Interviewer: The target is a DNA-binding protein from Pseudomonadota, or possibly one domain of it, and the binder is a nanobody.

The target sequence is: MNKAILINTEMIERDLFERHGPMISDDALRIALGYRSMDAFRQALTRKTVPIPIFSVENRRGKYALVKDLAFWLAKQRNESIQ

The starting nanobody is: EVQLLESGGGEVQPGGSLRLSCAASGFTYKILFMSWYRQAPGKQREWVSTIDDSGILFYAESVKGRFTISRDNAKNTLYLQMSSLRAEDTAVYYCAAIVLIGYSDYGNPPRYDAYWGQGTLVTVKP

Here is the predicted structure of the unmutated complex.
Amino acid sequence: MNKAILINTEMIERDLFERHGPMISDDALRIALGYRSMDAFRQALTRKTVPIPIFSVENRRGKYALVKDLAFWLAKQRNESIQ
Amino acid sequence: EVQLLESGGGEVQPGGSLRLSCAASGFTYKILFMSWYRQAPGKQREWVSTIDDSGILFYAESVKGRFTISRDNAKNTLYLQMSSLRAEDTAVYYCAAIVLIGYSDYGNPPRYDAYWGQGTLVTVKP
């Protein structure tokens, strides 16, 4: 396991959690994942190409992800882009 | 059947206190997080506080030092003790739970579910 990914995950998670709590949804989630629009995000959901687990809540509109999963994915993207 | 039922809302004067309760029942999966959120009229729902499955407590900056989250495991009940209430704390307060419903086998991601209560209204008088 890459220690840099774990350290960056913890820092990103703390920042996101302070603003969103344990889960993040909809436009905030789209922006964090890097989709240009809600339409692009919705297309990715339909094609099942969104890179982290997405869940729905009964009787609520919207798509949700855990901040922990998002933080880990963001940390991985940073390290992989450096190569 | 999974249920989250909030209670304890009401009207208070500025500087007053209230304790909200959220009775949880029907859960068969591990609860990872229990949280309070609130939604003021005309605003988006915002996170207030969370307790995780290890008992670690988290607070939004706007409520630190004034609100205390706790859980009674014997009663399966989540609490929010609110003190030093202000007009801007007026909102419908919601209880939420996030559960782990499955582990992925080798290489697959975990699966989650979430539940919301119907809310309890807190009004801080001007």

Where do they meet?

Designer: On a largely hydrophobic target surface formed by Phe17, Pro22, Met23, Phe55 and Leu66, with charged residues nearby. Numbering runs sequentially along each chain, without an antibody scheme. However plausible they look, all structures and binding effects here are computed rather than measured.

Interviewer: With the starting design as the baseline, is Thr50→Phe/Tyr112→Lys/Ala114→Val bad news for binding?

Designer: Yes, it is predicted to be bad news. In the baseline, binder Thr50 in CDR2 rests against target Phe17 and Pro22. In CDR3, Tyr112 and Ala114 meet target Phe55, and the tyrosine also touches target Leu66 and hydrogen-bonds to Asp69. The variant has no reliable pose. Crowding or a charge on hydrophobic ground could be responsible, but no substitution is isolated.

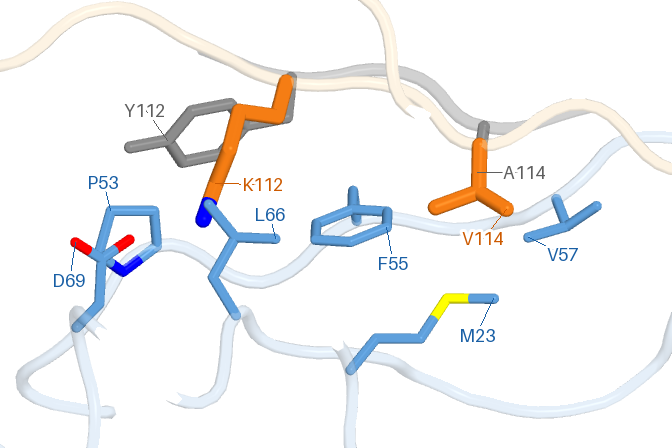
Tyr112→Lys/Ala114→Val is laid onto the baseline pose, with old side chains gray, new ones orange, and target residues including Phe55, Leu66 and Asp69 blue. These views use one predicted model apiece and draw its polar contacts as dashes; the text goes by what most predictions agree on, which may be fewer bonds.

Interviewer: Report the expected outcome of Ile98→Thr/Tyr112→Phe/Ala114→Asp.

Designer: Binding is likely impaired relative to the baseline. Binder Ile98, in CDR3, normally nestles against target Pro22, Met23 and Leu66. Shrinking it, removing the hydroxyl of binder Tyr112 and putting a charge beside target Phe55 could each hurt, though there is no dependable pose to consult.

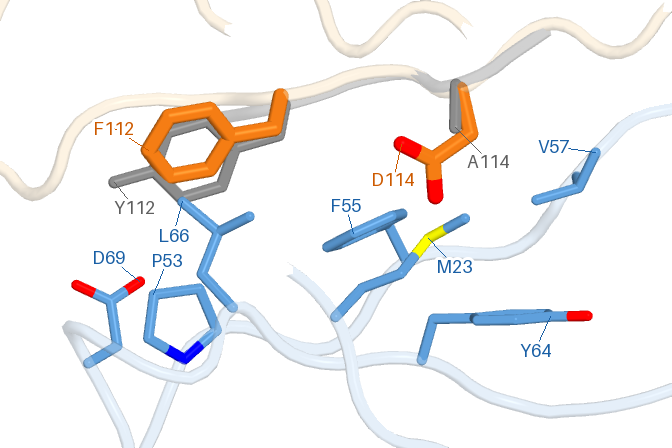
Tyr112→Phe/Ala114→Asp is overlaid on the baseline pose near target Phe55, Leu66 and Asp69.

Interviewer: Is Phe33→Tyr expected to enhance or reduce affinity?

Designer: It is expected to enhance it, and becomes the baseline. This CDR1 ring keeps its contacts with target Phe17 and Pro22 and now reaches Leu66. The added hydroxyl may extend the fit while preserving the aromatic packing.

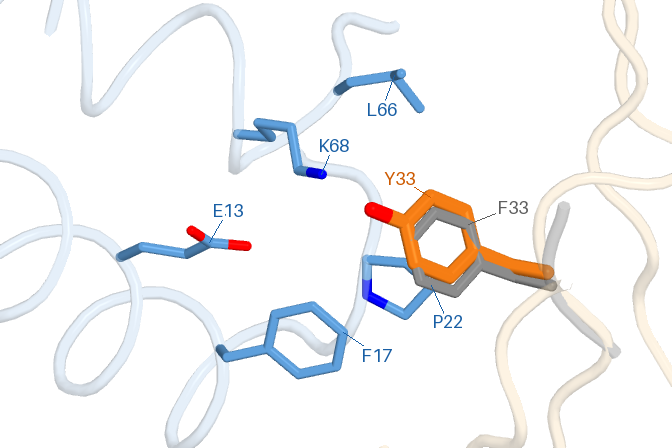
Phe33→Tyr is shown with target Phe17, Pro22 and Leu66.

Interviewer: Is Tyr33→Asp neutral for binding?

Designer: No, it is predicted to be very detrimental. The ring lying against target Phe17, Pro22 and Leu66 is gone, and no convincing pose emerges. A short, charged side chain probably cannot cover that nonpolar patch.

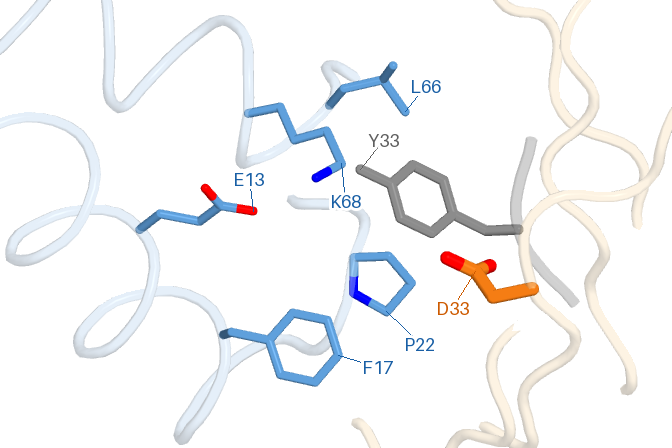
Tyr33→Asp appears beside target Phe17, Pro22 and Leu66.

Interviewer: Is Tyr33→Leu/Thr50→Ile likely to make the binder stickier?

Designer: No, it is modelled as far less sticky. Both original residues touch target Phe17 and Pro22, and the variant cannot be placed with confidence. Both replacements are hydrophobic, which suggests that shape matters here too.

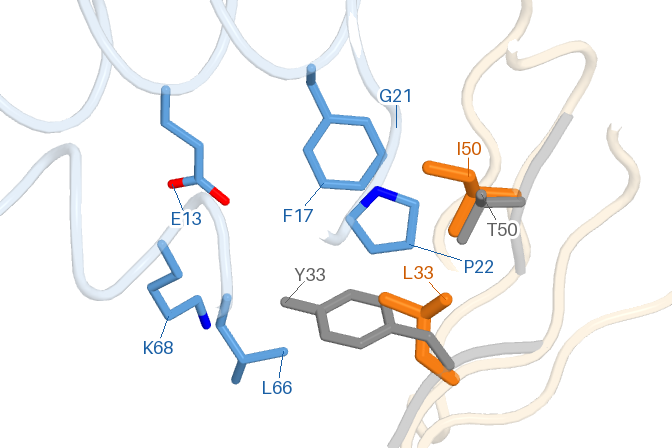
Tyr33→Leu/Thr50→Ile is laid onto the baseline pose by target Phe17, Gly21 and Pro22.

Interviewer: Would Phe58→Tyr/Asp113→Ser make a stronger or weaker candidate?

Designer: Stronger, by prediction, and both substitutions join the baseline. Binder position 58, in CDR2, still leans on target Phe17, while position 113, in CDR3, still only grazes target Phe55 and Ser56. These contacts don't explain the gain. Removing a negative charge near target Glu58 might help, but the trial cannot separate the two substitutions.

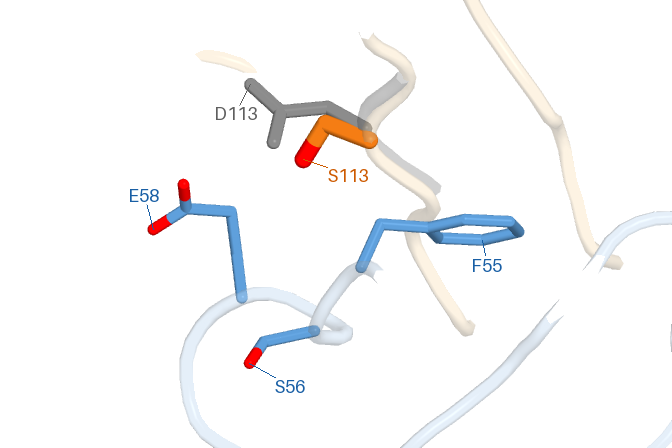
Asp113→Ser is shown with target Phe55, Ser56 and Glu58.

Interviewer: Is Tyr33→Trp bad news for binding?

Designer: Yes, very bad news in the prediction. In this baseline the tyrosine touches target Phe17 and Pro22, whereas tryptophan touches Pro22 and Leu66. The larger ring apparently cannot keep hold of Phe17, so being aromatic seems insufficient.

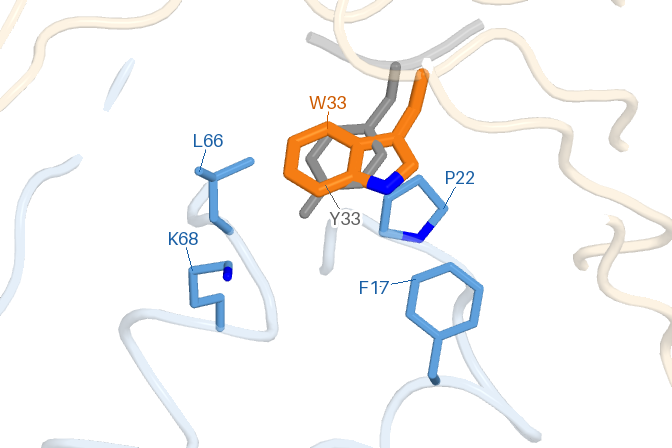
Tyr33→Trp appears among target Phe17, Pro22 and Leu66.

Interviewer: Report the expected outcome of Tyr58→Val/Ala96→Val/Tyr115→Gln.

Designer: Likely comparable to the baseline, which stays. Binder Val58 still meets target Phe17. In CDR3, position 96 only brushes target Met23 either way, and Gln115 loses most of the tyrosine's contact with target Glu58. These positions seem tolerant, although opposing effects could cancel.

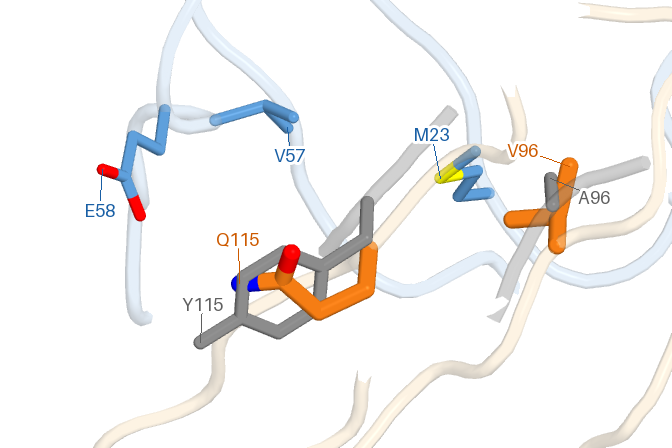
Ala96→Val/Tyr115→Gln is shown with target Met23, Val57 and Glu58.

Interviewer: Should Tyr33→Asp/Thr50→Phe enhance or reduce affinity?

Designer: It is expected to reduce it sharply. Both original residues sit against target Phe17 and Pro22, and the variant finds no reliable pose. Aspartate alone is already very damaging in the earlier trial, so this says little about the phenylalanine.

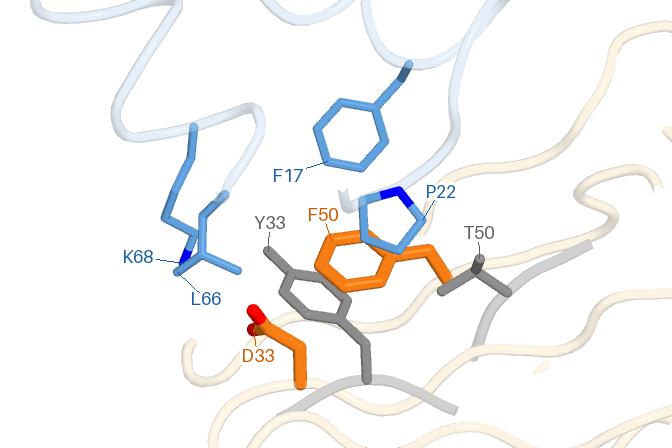
Tyr33→Asp/Thr50→Phe appears near target Phe17, Pro22 and Leu66.

Interviewer: Is Tyr33→Arg/Ser113→Asp/Tyr115→Trp a neutral change?

Designer: No, it is computed to be highly detrimental. It removes the ring on target Phe17 and Pro22, restores an acid near target Ser56 and enlarges the ring against target Glu58. With the pose uncertain, losing binder Tyr33 is a plausible but unproven cause.

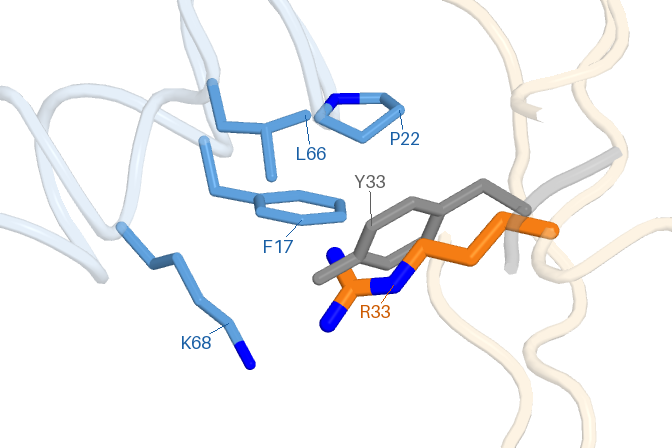
Tyr33→Arg is overlaid on the baseline pose beside target Phe17, Pro22 and Lys68.

Interviewer: Is Ile98→Met/Pro109→Ala likely to make the binder stickier?

Designer: No, it is predicted to be less sticky. Methionine keeps target Met23 and Leu66 but trades Pro22 for Phe55, while alanine loses the CDR3 proline's faint touch on target Pro53. The binder framework shifts too: Tyr37 loses a hydrogen bond to the backbone of target His20, and Trp116 leaves target Met23. New contacts, including a salt bridge from binder Lys64 to target Glu18, apparently don't compensate.

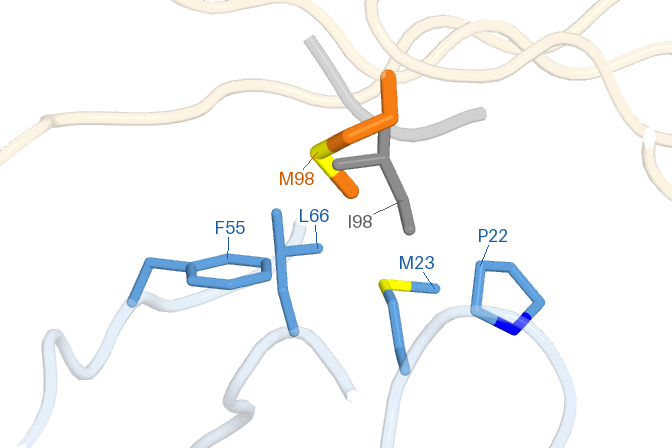
Ile98→Met is shown with target Pro22, Met23, Phe55 and Leu66.

Interviewer: Would Tyr33→Arg/Tyr58→Phe be a stronger or weaker candidate?

Designer: Far weaker, the predictions suggest. Both tyrosines contact target Phe17, and the variant has no trustworthy pose. Earlier baselines accommodate binder Phe58, so suspicion falls mainly on arginine, a flexible, charged replacement for a flat ring.

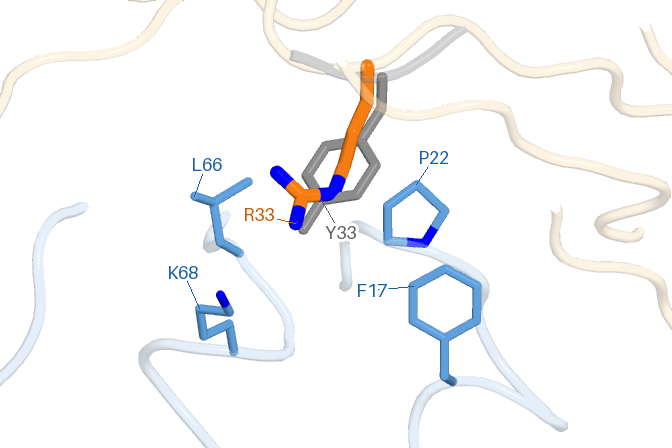
Tyr33→Arg appears with target Phe17, Pro22, Leu66 and Lys68.

Interviewer: Is Ile98→Leu bad news for binding?

Designer: Yes, the predicted loss is large. Leucine keeps target Leu66 and gains Phe55, but gives up both Pro22 and Met23. The two side chains are isomers, so the likely issue is shape: isoleucine branches closer to the backbone, which seems to suit this spot.

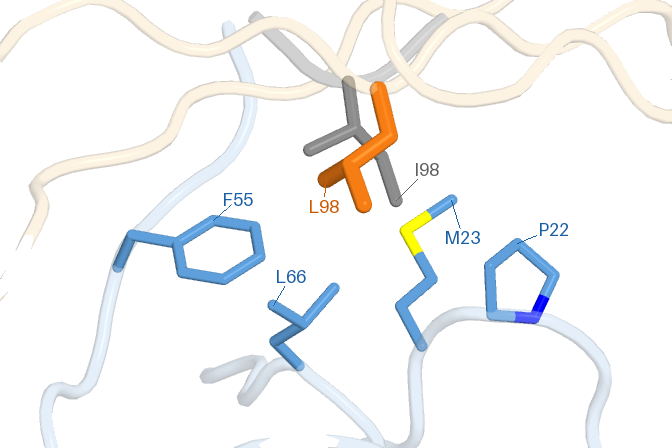
Ile98→Leu is shown among target Pro22, Met23, Phe55 and Leu66.

Interviewer: Report the expected outcome of Tyr33→Trp/Ser113→Tyr.

Designer: Binding is likely much impaired. Bulk is added both against target Phe17 and Pro22 and where serine skims target Phe55 and Ser56, and no pose is convincing. Tryptophan alone already fares very poorly, leaving the effect of binder Tyr113 unclear.

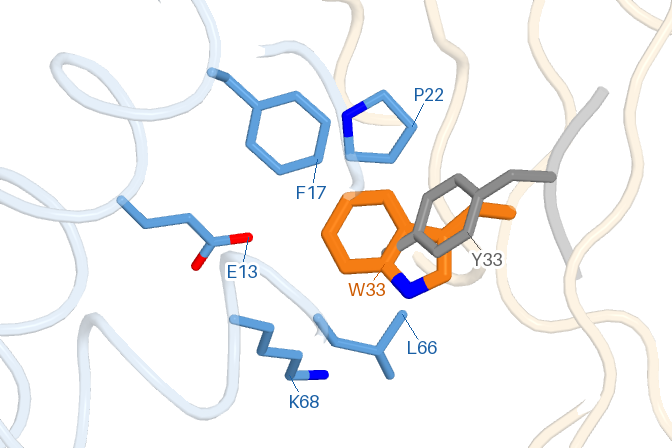
Tyr33→Trp appears near target Glu13, Phe17, Pro22 and Leu66.

Interviewer: Is Pro109→Arg expected to enhance or reduce affinity?

Designer: It is expected to enhance it, and is carried forward. Proline hardly reaches target Pro53. Arginine lies against it and hydrogen-bonds to the backbone of target Val50 and Ile52, so its length and hydrogen-bond donors probably suit this edge of the site.

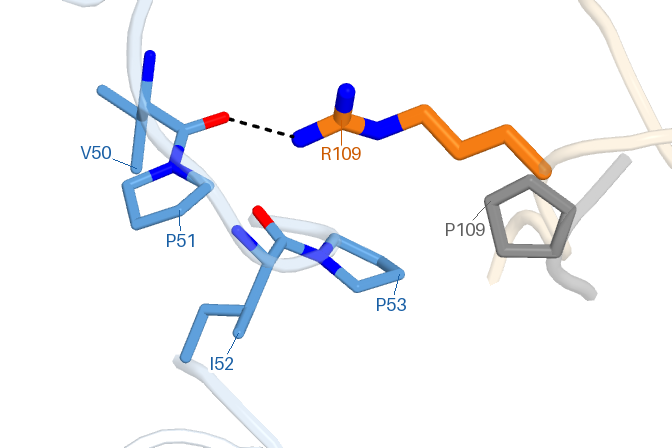
Pro109→Arg is shown with target Val50, Ile52 and Pro53.

Interviewer: Is Tyr58→Arg/Arg109→Val/Ser113→Lys neutral for binding?

Designer: No, it is predicted to be beneficial, and all three enter the baseline. Binder Arg58 keeps target Phe17 and adds a salt bridge to Glu13. Binder Lys113 forms another with target Glu58, and binder Ala114 gains a backbone hydrogen bond with target Ser56. Valine keeps target Pro53 but forfeits the arginine's hydrogen bonds. The new charge pairs may outweigh that loss, though no single substitution can take credit.

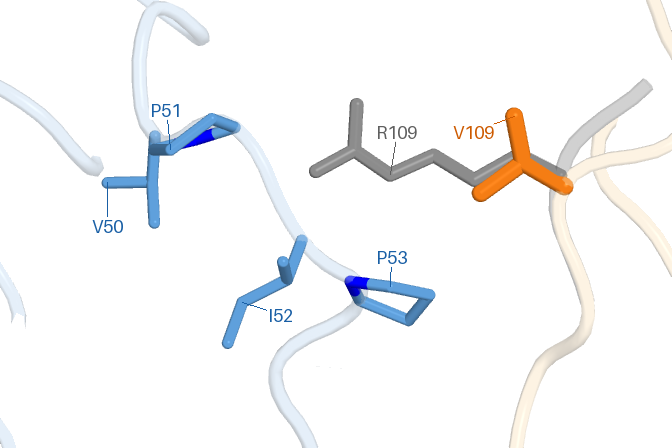
Arg109→Val appears beside target Val50, Ile52 and Pro53.

Interviewer: Is Arg58→Phe/Pro110→Leu likely to make the binder stickier?

Designer: No, it is modelled as far less sticky. Phenylalanine still meets target Phe17 but cannot pair with Glu13, and leucine loosens the CDR3 proline's contact with target Pro53. Hydrogen bonds from binder Glu61 to target Glu18 and from binder Ala114 to target Ser56 also disappear. The lost charge, a less rigid loop, or both could be responsible.

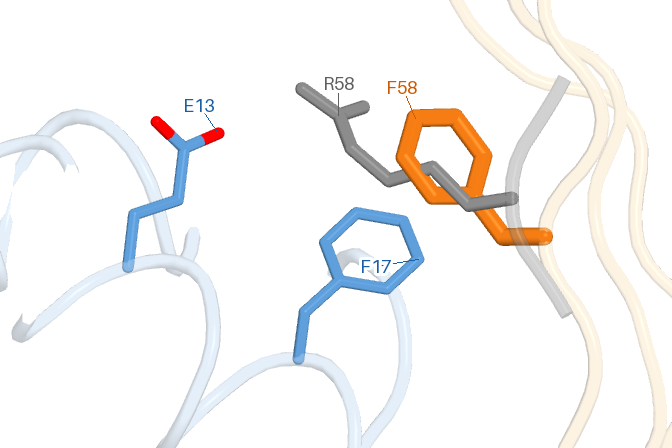
Arg58→Phe is shown with target Glu13 and Phe17.

Interviewer: Which design comes out best overall?

Designer: The one carrying Phe33→Tyr/Phe58→Arg/Pro109→Val/Asp113→Lys relative to the start. Its predicted binding is far better, and its interface is modelled with confidence.

Its sequence is: EVQLLESGGGEVQPGGSLRLSCAASGFTYKILYMSWYRQAPGKQREWVSTIDDSGILRYAESVKGRFTISRDNAKNTLYLQMSSLRAEDTAVYYCAAIVLIGYSDYGNVPRYKAYWGQGTLVTVKP

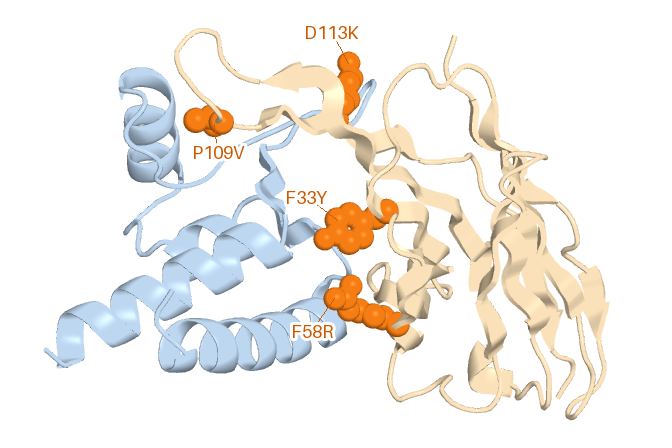
The whole final complex shows the target in pale blue and the binder in pale orange, with side chains that differ from the start as orange spheres.

Interviewer: What does this target want from a binder?

Designer: The predictions favor a closely fitted hydrophobic centre, with binder Tyr33 on target Phe17 and Pro22, and binder Ile98 on target Pro22, Met23 and Leu66. The binder's aromatic Trp47, Tyr112 and Trp116 extend that packing, though none is tested alone.

Around the centre, they favor positive side chains at binder positions 58 and 113, facing target Glu13 and Glu58, on the evidence of combined substitutions. They also favor covering target Pro53 with binder Pro110 and either arginine or valine at 109. They argue against aspartate, tryptophan and probably arginine at binder position 33, and against replacing Ile98, even with something as similar as leucine.